# Antibody Fv replacements against a bAvd family protein

The target is a diversity-generating retroelement protein of the bAvd family, from Hyellaceae.

Target sequence (residues cited without a prefix): MQDFTQLKVWQKAHSFTVNLYKMTADFPSEEKFGLTNQIRRASVSIESNLAEGCGRNGDFGRSTFAGNPQITPSEFSRFVDLAQGSAYEVRCQLFIARDLGYLSVDKFDLLVGKIDEISRMMIAFQKKLKADS

Starting Fv (heavy chain H: and light chain L:, each numbered sequentially): VH: EVQLVESGGGLVQPGGSLRLSCAASGYTFTDHDINWVRQAPGKGLEWVGRIDPPEGDTQYSGKFKGRFTISADTSKNTAYLQMNSLRAEDTAVYYCAREDQFLIGILEVWGQGTLVTVSS VL: DIQMTQSPSSLSASVGDRVTITCRSSQSLTSGNGDSYLEWYQQKPGKAPKLLIYKTSNLQSGVPSRFSGSGSGTDFTLTISSLQPEDFATYYCFQANPYTGTFGQGTKVEIK

Here is the predicted structure of the unmutated complex.
């Protein structure tokens, strides 16, 4: 199994989720079971899918893929696809939060920048999985 | 070809400030963290910190926190080390190193280093 | 911060000798999956360091197979199975986690 805490993309997704929980704590209480719950769940799903991919598909790493036949890149890639879908959901919900006035433009730009970086890293990760297979 | 080139070293007096640059080329700058590592003359390597260039997130060795600041400018493909309140013990060659895209702590490409001398 | 201690500080050996360098950490570097996250770097005088070994035992591309790494927990070893003249250098262990990175103090290898 790959230790997901050693993946840079998981670390960035985890840091994003922690920050998102802090930033959404100031959302109106009427959103507690609405937008606040939905965006937090979608954010947790990003890192959870990455962790599940690591648990099912063995080790990820430069050496692991280079000489390790135990790895099934296509199955890991499916979990990365699920994580990407959750990242797009968060992105959509950030626009909603901005346009409802729950996030300032500066905080929105920061969070969108972070989620877009996570998305780009996942795309690059899938390309590496395909190149290694 | 991936290259990192440090610059901005030189002679500075104690208490002074200096900004080092790490110019990156041959790869997508935003895909990799940049680490700063220093080496005092005749001594070993010492990790200073790292930056995630697209978002500016940083980590520092506890020894340098508060005096040194790492930043990046993605439009120039350059990372920076701002050093303030310099002391004689900060005299060293300063390296930047590119970290692996996916795994933490693998410093796969290094610059040649730039010398900082802190002396009266 | 995690402390990293190498031994010996220096050694002299002949071409063809087996050379062993150790690195100890103040905390375990082994994760729940059994992998240990420790790197080895080589530095020749006047040059930047060069990555040799990553994740304890994985050879970086282009590094000769006479280099090997092993260990777990807090104790790690770099081995050069048959020392060559070009292996005259200083060797550093390194650990990193999401928050910090730490080098050992280095081991200088000299050829008799």
């Amino acid at each position: 199994m790959q230790d997901f805490t050693q993946l840079k993309v998981w670390q960035k997704a985890h840091s994003f989720t922690v920050n998102l929980y802090k930033m959404t704590a100031d959302f109106p209480s009427e959103e507690k079971f609405g937008l606040t719950n939905q965006i937090r769940r979608a954010s947790v799903s990003i890192e959870s899918n990455l962790a599940e991919g690591c648990g099912r598909n063995g080790d990820f790493g430069r050496s692991t893929f280079a000489g390790n036949p135990q790895i099934t890149p296509s199955e890991f890639s499916r979990f990365v696809d699920l994580a990407q879908g959750s990242a797009y959901e968060v992105r959509c919900q950030l626009f909603i939060a901005r346009d409802l006035g729950y996030l300032s433009v500066d905080k929105f730009d920061l969070l969108v920048g972070k989620i877009d970086e996570i998305s780009r890293m996942m795309i690059a990760f899938q390309k590496k999985l395909k190149a290694d297979s | 070809e991936v290259q990192l080139v440090e610059s901005g070293g030189g002679l500075v007096q104690p208490g002074g400030s200096l900004r080092l640059s790490c110019a990156a080329s041959g790869y997508t700058f935003t895909d990799h963290d940049i680490n700063w590592v220093r080496q005092a003359p005749g001594k070993g390597l010492e990790w200073v910190g790292r930056i995630d260039p697209p978002e500016g997130d940083t980590q520092y060795s506890g020894k340098f926190k508060g005096r040194f600041t790492i930043s990046a400018d993605t439009s120039k493909n350059t990372a920076y080390l701002q050093m303030n309140s310099l002391r004689a013990e900060d005299t060293a060659v300063y390296y930047c190193a590119r970290e692996d895209q996916f795994l933490i702590g693998i410093l796969e490409v290094w610059g040649q280093g730039t010398l900082v001398t802190v002396s009266s | 911060d995690i402390q990293m201690t190498q031994s010996p500080s220096s050694l002299s050996a002949s071409v063809g000798d087996r050379v062993t360098i150790t690195c100890r950490s103040s905390q375990s570097l082994t994760s729940g999956n059994g992998d240990s996250y420790l790197e080895w770097y080589q530095q020749k005088p006047g040059k930047a360091p060069k990555l040799l070994i990553y994740k304890t035992s994985n050879l970086q591309s282009g590094v000769p197979s006479r280099f090997s790494g092993s260990g777990s927990g807090t104790d790690f070893t770099l081995t050069i199975s048959s020392l060559q003249p070009e292996d005259f250098a200083t060797y550093y262990c390194f650990q990193a986690n999401p928050y910090t990175g730490t080098f050992g103090q280095g081991t200088k290898v000299e050829i008799k």

All structures and binding effects described here, however plausible, are computed predictions rather than measurements.

## CDR-L1 and the target's N-terminus

Trial 1 makes the replacement L:S31T in the starting design, which is the first baseline. The serine lies in CDR-L1 and rests against D3, in the target's N-terminal loop. Where L:S31T is made, the binder's predicted affinity is essentially preserved. Threonine rests against D3 too, and its extra methyl group appears to add little. Elsewhere, L:K55 gains a hydrogen bond to Q2, while H:D57 loses its salt bridge with K114 and H:L103 its packing against Q6. The baseline is unchanged.

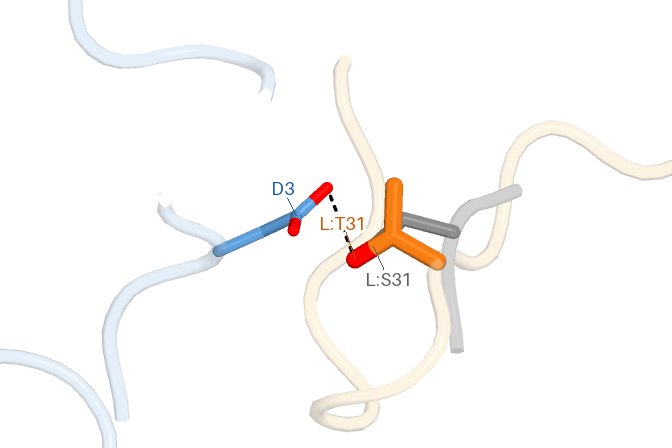
L:S31T beside D3, with the old side chain in gray, the new one in orange and target residues in blue. Throughout, dashed lines are the polar contacts of just the one model drawn; a bond that most other predictions lack is treated as absent in the text.

Trial 2 replaces the same serine next to D3 with an amide, L:S31N. Think of L:S31N as a neutral edit for predicted binding. The asparagine lies against Q2 and hydrogen-bonds to D3, as L:N33 and L:Y37 now also do. However, L:D35 comes close to the like charge of D3, L:N33 loses its bond to the M1 backbone, and H:E55 and H:D57 let go of K114. Gains and losses may cancel, and the baseline keeps serine.

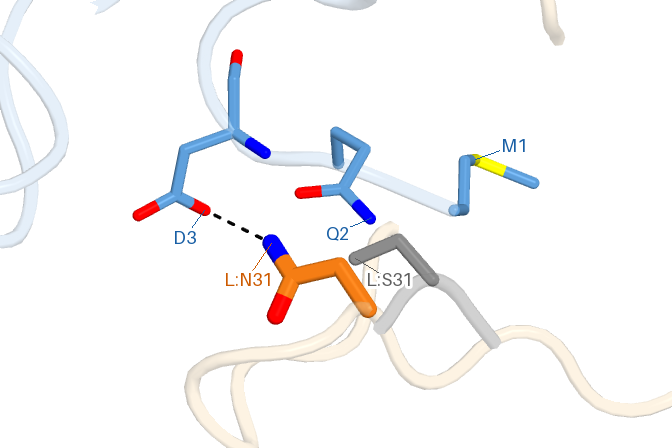
L:S31N with target residues M1, Q2 and D3.

## The charged helical surface and its margins

Trial 3 combines H:D52S and H:D57Y in CDR-H2. H:D52 forms a salt bridge with K12 while sitting near the acidic E117, and H:D57 forms one with K114. With these replacements, the binder is expected to bind far less tightly. The complex cannot be modelled reliably, so no new contacts can be assigned. Removing both carboxylates from a lysine-bearing surface is a likely cause, although the bulk of tyrosine could also contribute. Neither replacement is kept.

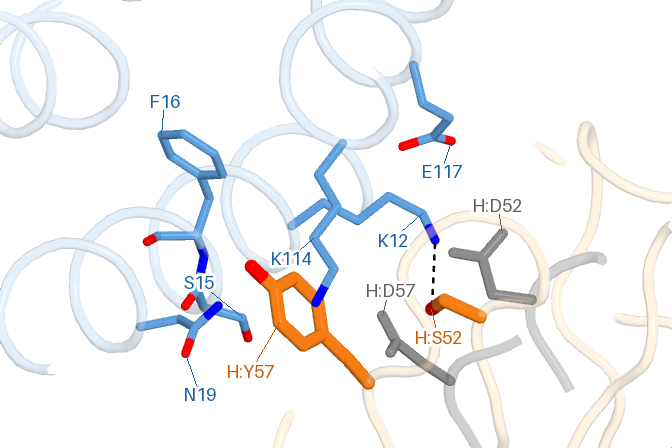
H:D52S and H:D57Y with K12, S15, F16, N19, K114 and E117.

Trial 4 introduces L:N58F in CDR-L2, where the asparagine has no consistent contact with the target. Where L:N58F is made, computed affinity stays about level. The ring only grazes the target's D59, an acidic residue that offers little nonpolar surface. The position seems too peripheral for added bulk to matter, and the baseline stands.

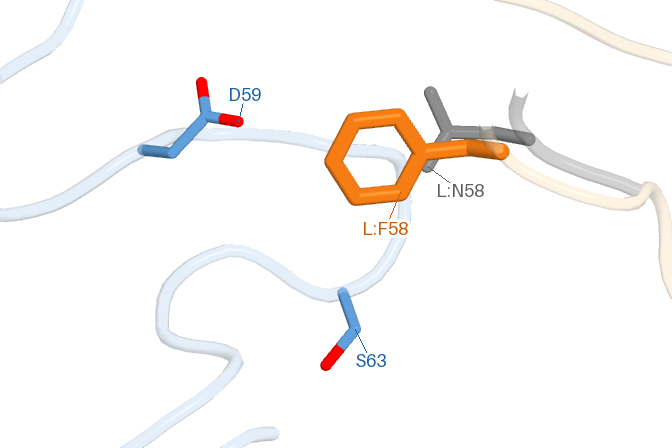
L:N58F with target residues D59 and S63.

Trial 5 pairs H:D33Q with H:D57Y. H:D33, in CDR-H1, lies against K8 and forms a salt bridge with it, while H:D57 pairs with K114. Think of this combination as a downgrade to predicted binding. The glutamine makes only slight contact with K8, and the tyrosine merely brushes S15. H:D100 and H:I104 pick up contacts with K8, but H:E55 leaves K114 and H:L103 leaves Q6. Neutral side chains probably cannot stand in for the lost charge pairs. Since H:D57Y has company here as in trial 3, its own cost is unknown. Both replacements are dropped.

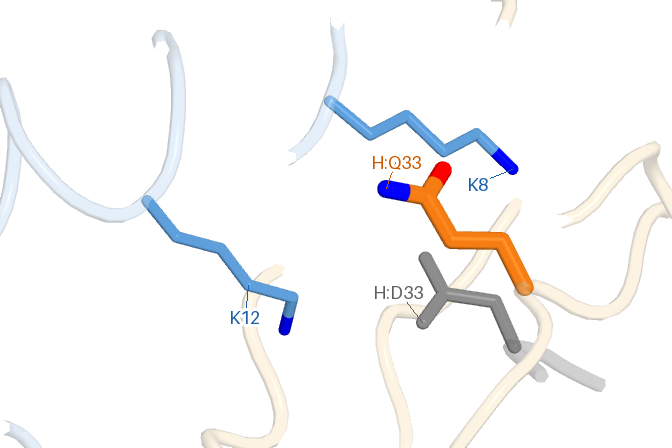
H:D33Q with K8 and K12.

## CDR-H3 and neighboring loops

Trial 6 makes H:Q101L in CDR-H3. The glutamine is in light contact with K8, M121 and A124. With H:Q101L, the binder is expected to bind less tightly. No dependable binding pose emerges, so the contacts cannot explain the loss. Although M121 and A124 are nonpolar, the position may be exposed enough to prefer a flexible side chain with a polar tip over a branched hydrocarbon. Glutamine stays in the baseline.

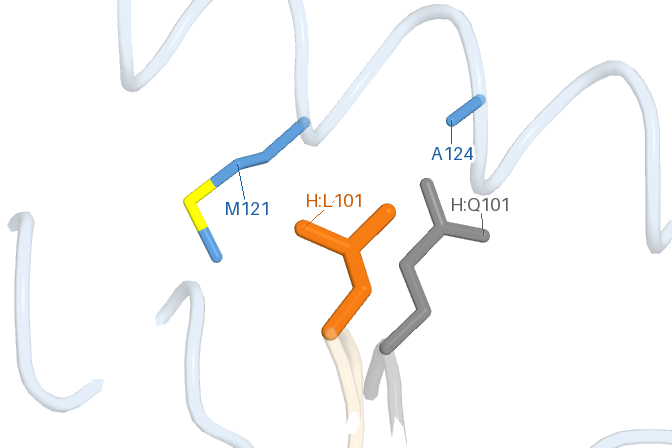
H:Q101L with M121 and A124.

Trial 7 combines H:E55D in CDR-H2 with H:I104N in CDR-H3. The glutamate lies against K114, close to the like charge of E117. The isoleucine rests on Q6 and shares a backbone-to-backbone hydrogen bond with it. Where these replacements are made, modelled affinity climbs. H:D55 forms salt bridges with K12 and K114, suggesting that the shorter side chain places its charge better between the lysines. H:N104 retains the Q6 contacts and also reaches Q11, a polar setting that plausibly suits an amide. H:R50 comes near the like charge of K8 without erasing the gain. The two contributions cannot be separated, and both replacements enter the baseline.

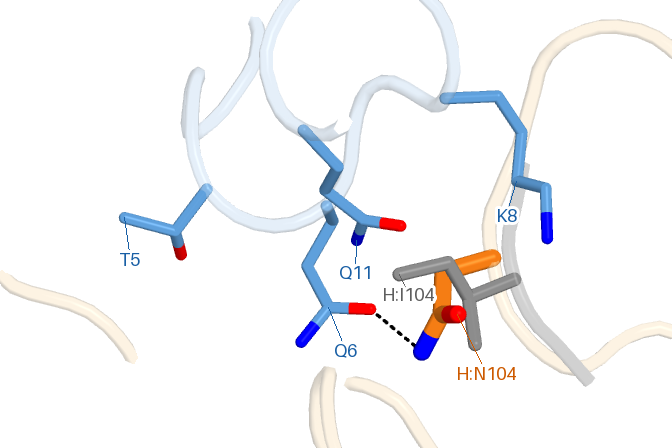
H:I104N with T5, Q6, K8 and Q11.

Trial 8 makes H:D100E and H:F102S. In the present baseline, H:D100 only skims K8. H:F102 lies against A124, F125 and K128, and its backbone hydrogen-bonds to that of K8. Think of this pair as a major downgrade to predicted binding. Serine keeps the backbone bond but none of the ring's packing, and the binder shifts on the target. New salt bridges join H:E100 to K128, H:D31 to R120 and H:D33 to K12, while those from H:D55 to K12 and H:D57 to K114 break. Loss of an aromatic anchor is the likeliest explanation, though H:F102S is not tested alone. The baseline is retained.

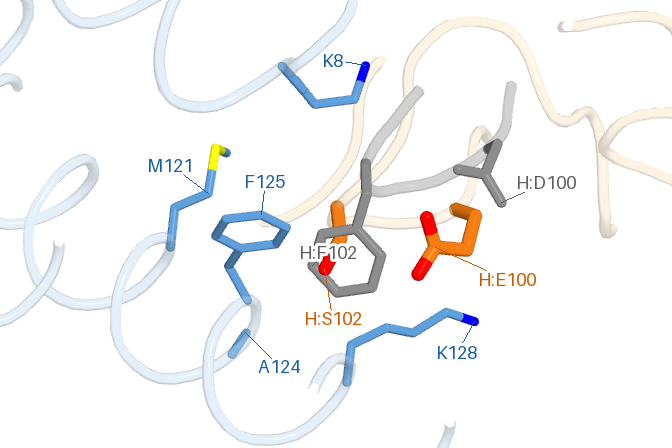
H:D100E and H:F102S with K8, M121, A124, F125 and K128.

Trial 9 removes a charge from CDR-L1 with L:D35N. The aspartate sits in loose contact with M1, Q2 and D3. With L:D35N, the binder is expected to bind about as tightly. The amide hydrogen-bonds to the M1 backbone, while H:D57 loses its bridge to K114 and H:N104 its contact with Q11. A bond to a chain terminus, which is often mobile, may be worth little. The replacement is not carried forward.

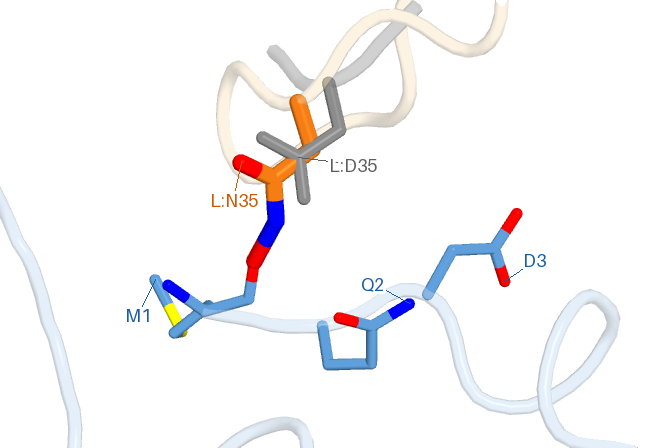
L:D35N with M1, Q2 and D3.

Trial 10 combines H:L103F with L:S31T. The leucine in CDR-H3 lightly touches Q2, Q6 and K8, and the serine rests against D3. Where both are replaced, predicted affinity holds roughly steady. The phenylalanine settles against Q2, L7 and F125, the threonine stays on D3, and H:E99 lies closer along K8. As in trial 9, the contacts of H:D57 with K114 and of H:N104 with Q11 disappear. The site evidently has room for a ring, but the added packing may only offset those losses. The baseline does not change.

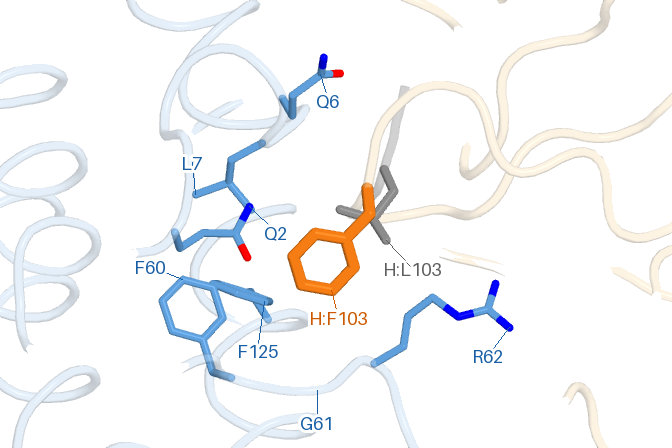
H:L103F with Q2, Q6, L7, F60, G61, R62 and F125.

## The E117–R120 region and the light-chain rim

Trial 11 introduces H:P54D in CDR-H2, where the proline rests against E117. Think of H:P54D as an upgrade to computed binding. The aspartate stays against E117 and adds a salt bridge with R120, one helical turn away, while H:D55 also comes to lie against E117. Attraction to the arginine appears to outweigh repulsion from the glutamate, and removing proline may also let the loop adjust. As the only replacement in this trial, H:P54D accounts for the gain, and it joins the baseline.

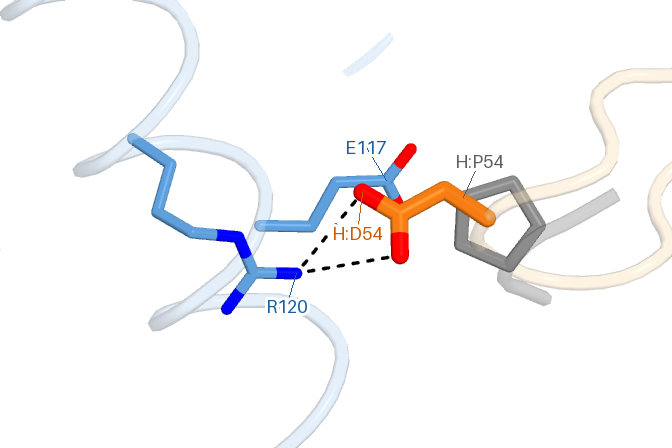
H:P54D with E117 and R120.

Trial 12 makes L:G32S at a CDR-L1 position with no persistent target contact. With L:G32S, the binder is expected to bind about as tightly as before. The serine likewise finds no partner, which probably explains the lack of effect. The baseline keeps glycine.

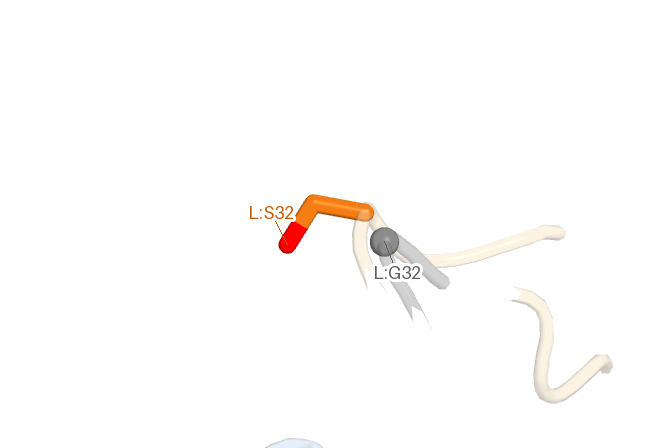
L:G32S, with no target residue near enough to be drawn.

Trial 13 lengthens two CDR-H2 acids with H:D52E and H:D54E. H:D52 lies against K12 and forms a salt bridge with it, H:D54 lies against E117 and pairs with R120, and both feel the negative charge of E117. Where these replacements are made, predicted affinity slips. Both salt bridges survive, although H:E52 no longer packs against K12. New contacts also appear, from H:E99 to K8, L:Y54 to the R62 backbone and L:K55 to D59. The contacts therefore explain little of the decline. Longer, more flexible acids may cost more to hold in place, and both aspartates are retained.

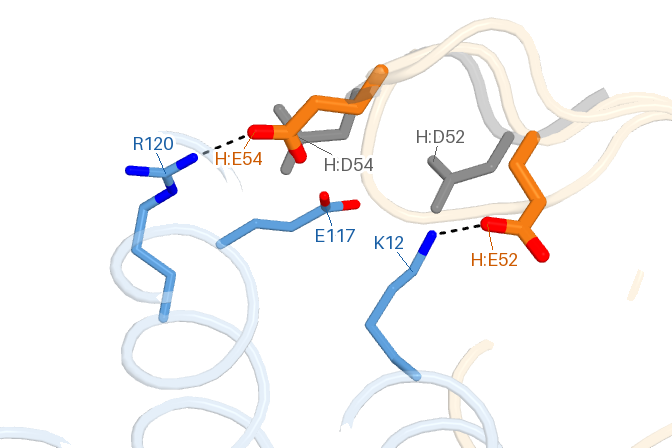
H:D52E and H:D54E with K12, E117 and R120.

Trial 14 pairs H:L103A with L:K55N. The leucine is loosely in touch with Q2, Q6 and K8, and the CDR-L2 lysine just reaches Q2. Think of this pair as a downgrade to modelled binding. Alanine still brushes Q6 and K8, but the asparagine makes no lasting contact. H:N104 loses its backbone bond to Q6, and H:D52 its packing against K12. Hydrogen bonds from H:N104 to Q11 and from the H:D100 backbone to K8 do not make up the difference, nor does the separation of H:R50 from K8. Because phenylalanine is tolerated at H:103, bulk there may help support the loop, but L:K55N could also be responsible. Neither is kept.

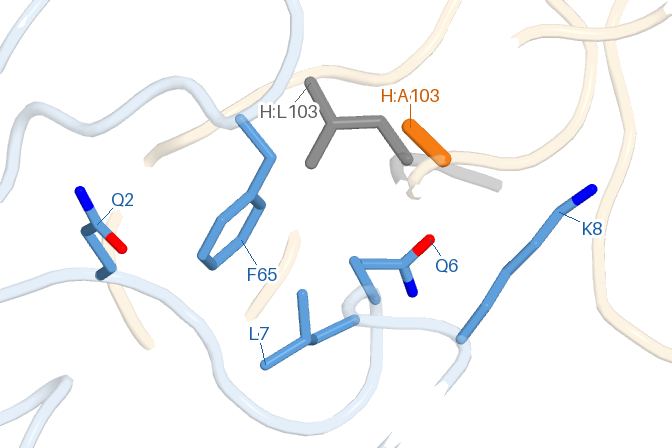
H:L103A with Q2, Q6, L7, K8 and F65.

Trial 15 combines H:Q101R with L:T30S. The glutamine makes light contact with K8 and A124, and the CDR-L1 threonine has no regular target partner. With these replacements, the binder is expected to bind more tightly. Arginine only skims K8, R120, M121 and A124, and the serine remains out of contact, so their own contacts do not account for the gain. The clearer changes are elsewhere in the light chain. L:G34 forms a backbone-to-backbone bond with M1, the L:A96 backbone bonds to Q6 and L:P98 meets T5, while L:N33 gives up its bond to M1 and L:Y37 leaves D3. Either replacement could have resettled the loops. Arginine also fits the preference for a flexible, polar-tipped residue suggested by trial 6. Both enter the baseline.

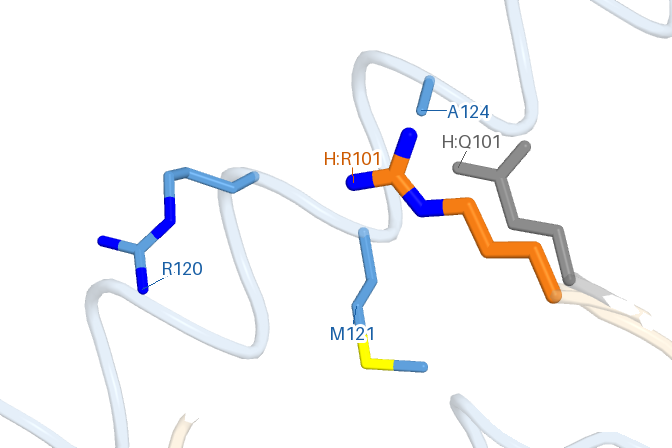
H:Q101R with R120, M121 and A124.

## The interface as a whole

The best design is that of trial 15, carrying H:P54D, H:E55D, H:Q101R, H:I104N and L:T30S. It is predicted to bind far better than the starting Fv, and its interface is modelled with confidence.

Final sequence: VH: EVQLVESGGGLVQPGGSLRLSCAASGYTFTDHDINWVRQAPGKGLEWVGRIDPDDGDTQYSGKFKGRFTISADTSKNTAYLQMNSLRAEDTAVYYCAREDRFLNGILEVWGQGTLVTVSS VL: DIQMTQSPSSLSASVGDRVTITCRSSQSLSSGNGDSYLEWYQQKPGKAPKLLIYKTSNLQSGVPSRFSGSGSGTDFTLTISSLQPEDFATYYCFQANPYTGTFGQGTKVEIK

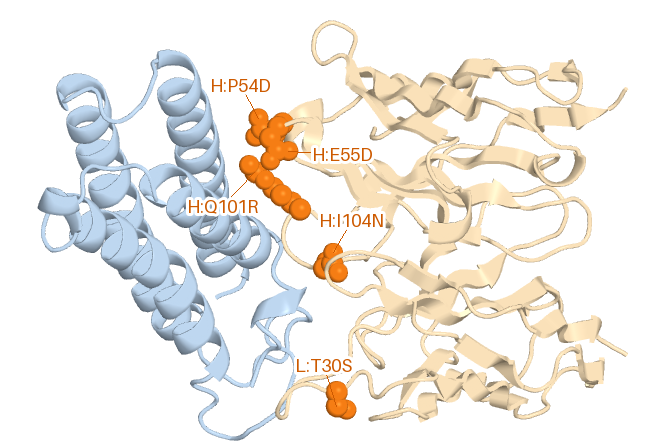
The whole final complex, with the target in pale blue, the binder in pale orange and side chains that differ from the start as orange spheres.

The predictions favor acidic side chains facing the basic residues of the target's helices. H:D33 and H:E99 pair with K8, H:D52 with K12, H:D55 and H:D57 with both K12 and K114, and H:D54 with R120. Aspartate is the favored length in CDR-H2, and the nearby E117 is tolerated when a basic partner is within reach. The bridge from H:D57 to K114 seems less critical, since it disappears in several trials with no net predicted cost.

In CDR-H3, the predictions favor an aromatic ring at H:102 against A124, F125 and K128, with backbone hydrogen bonds from H:102 to K8 and from H:104 to Q6. Asparagine suits H:104 beside Q6, a large hydrophobic residue suits H:103, and a long polar or basic one suits H:101, although several of these preferences rest on paired replacements. The light chain adds contacts from M1 to Q11, but the single replacements tried at L:31, L:32, L:35 and L:58 leave predicted binding about the same.

The changes to avoid, by these predictions, are neutralizing or lengthening the acids in pairs, placing leucine at H:101, and the combinations that shrink H:F102 or H:L103. Extra salt bridges or hydrogen bonds alone are a poor guide when they come at the expense of the central packing and backbone contacts.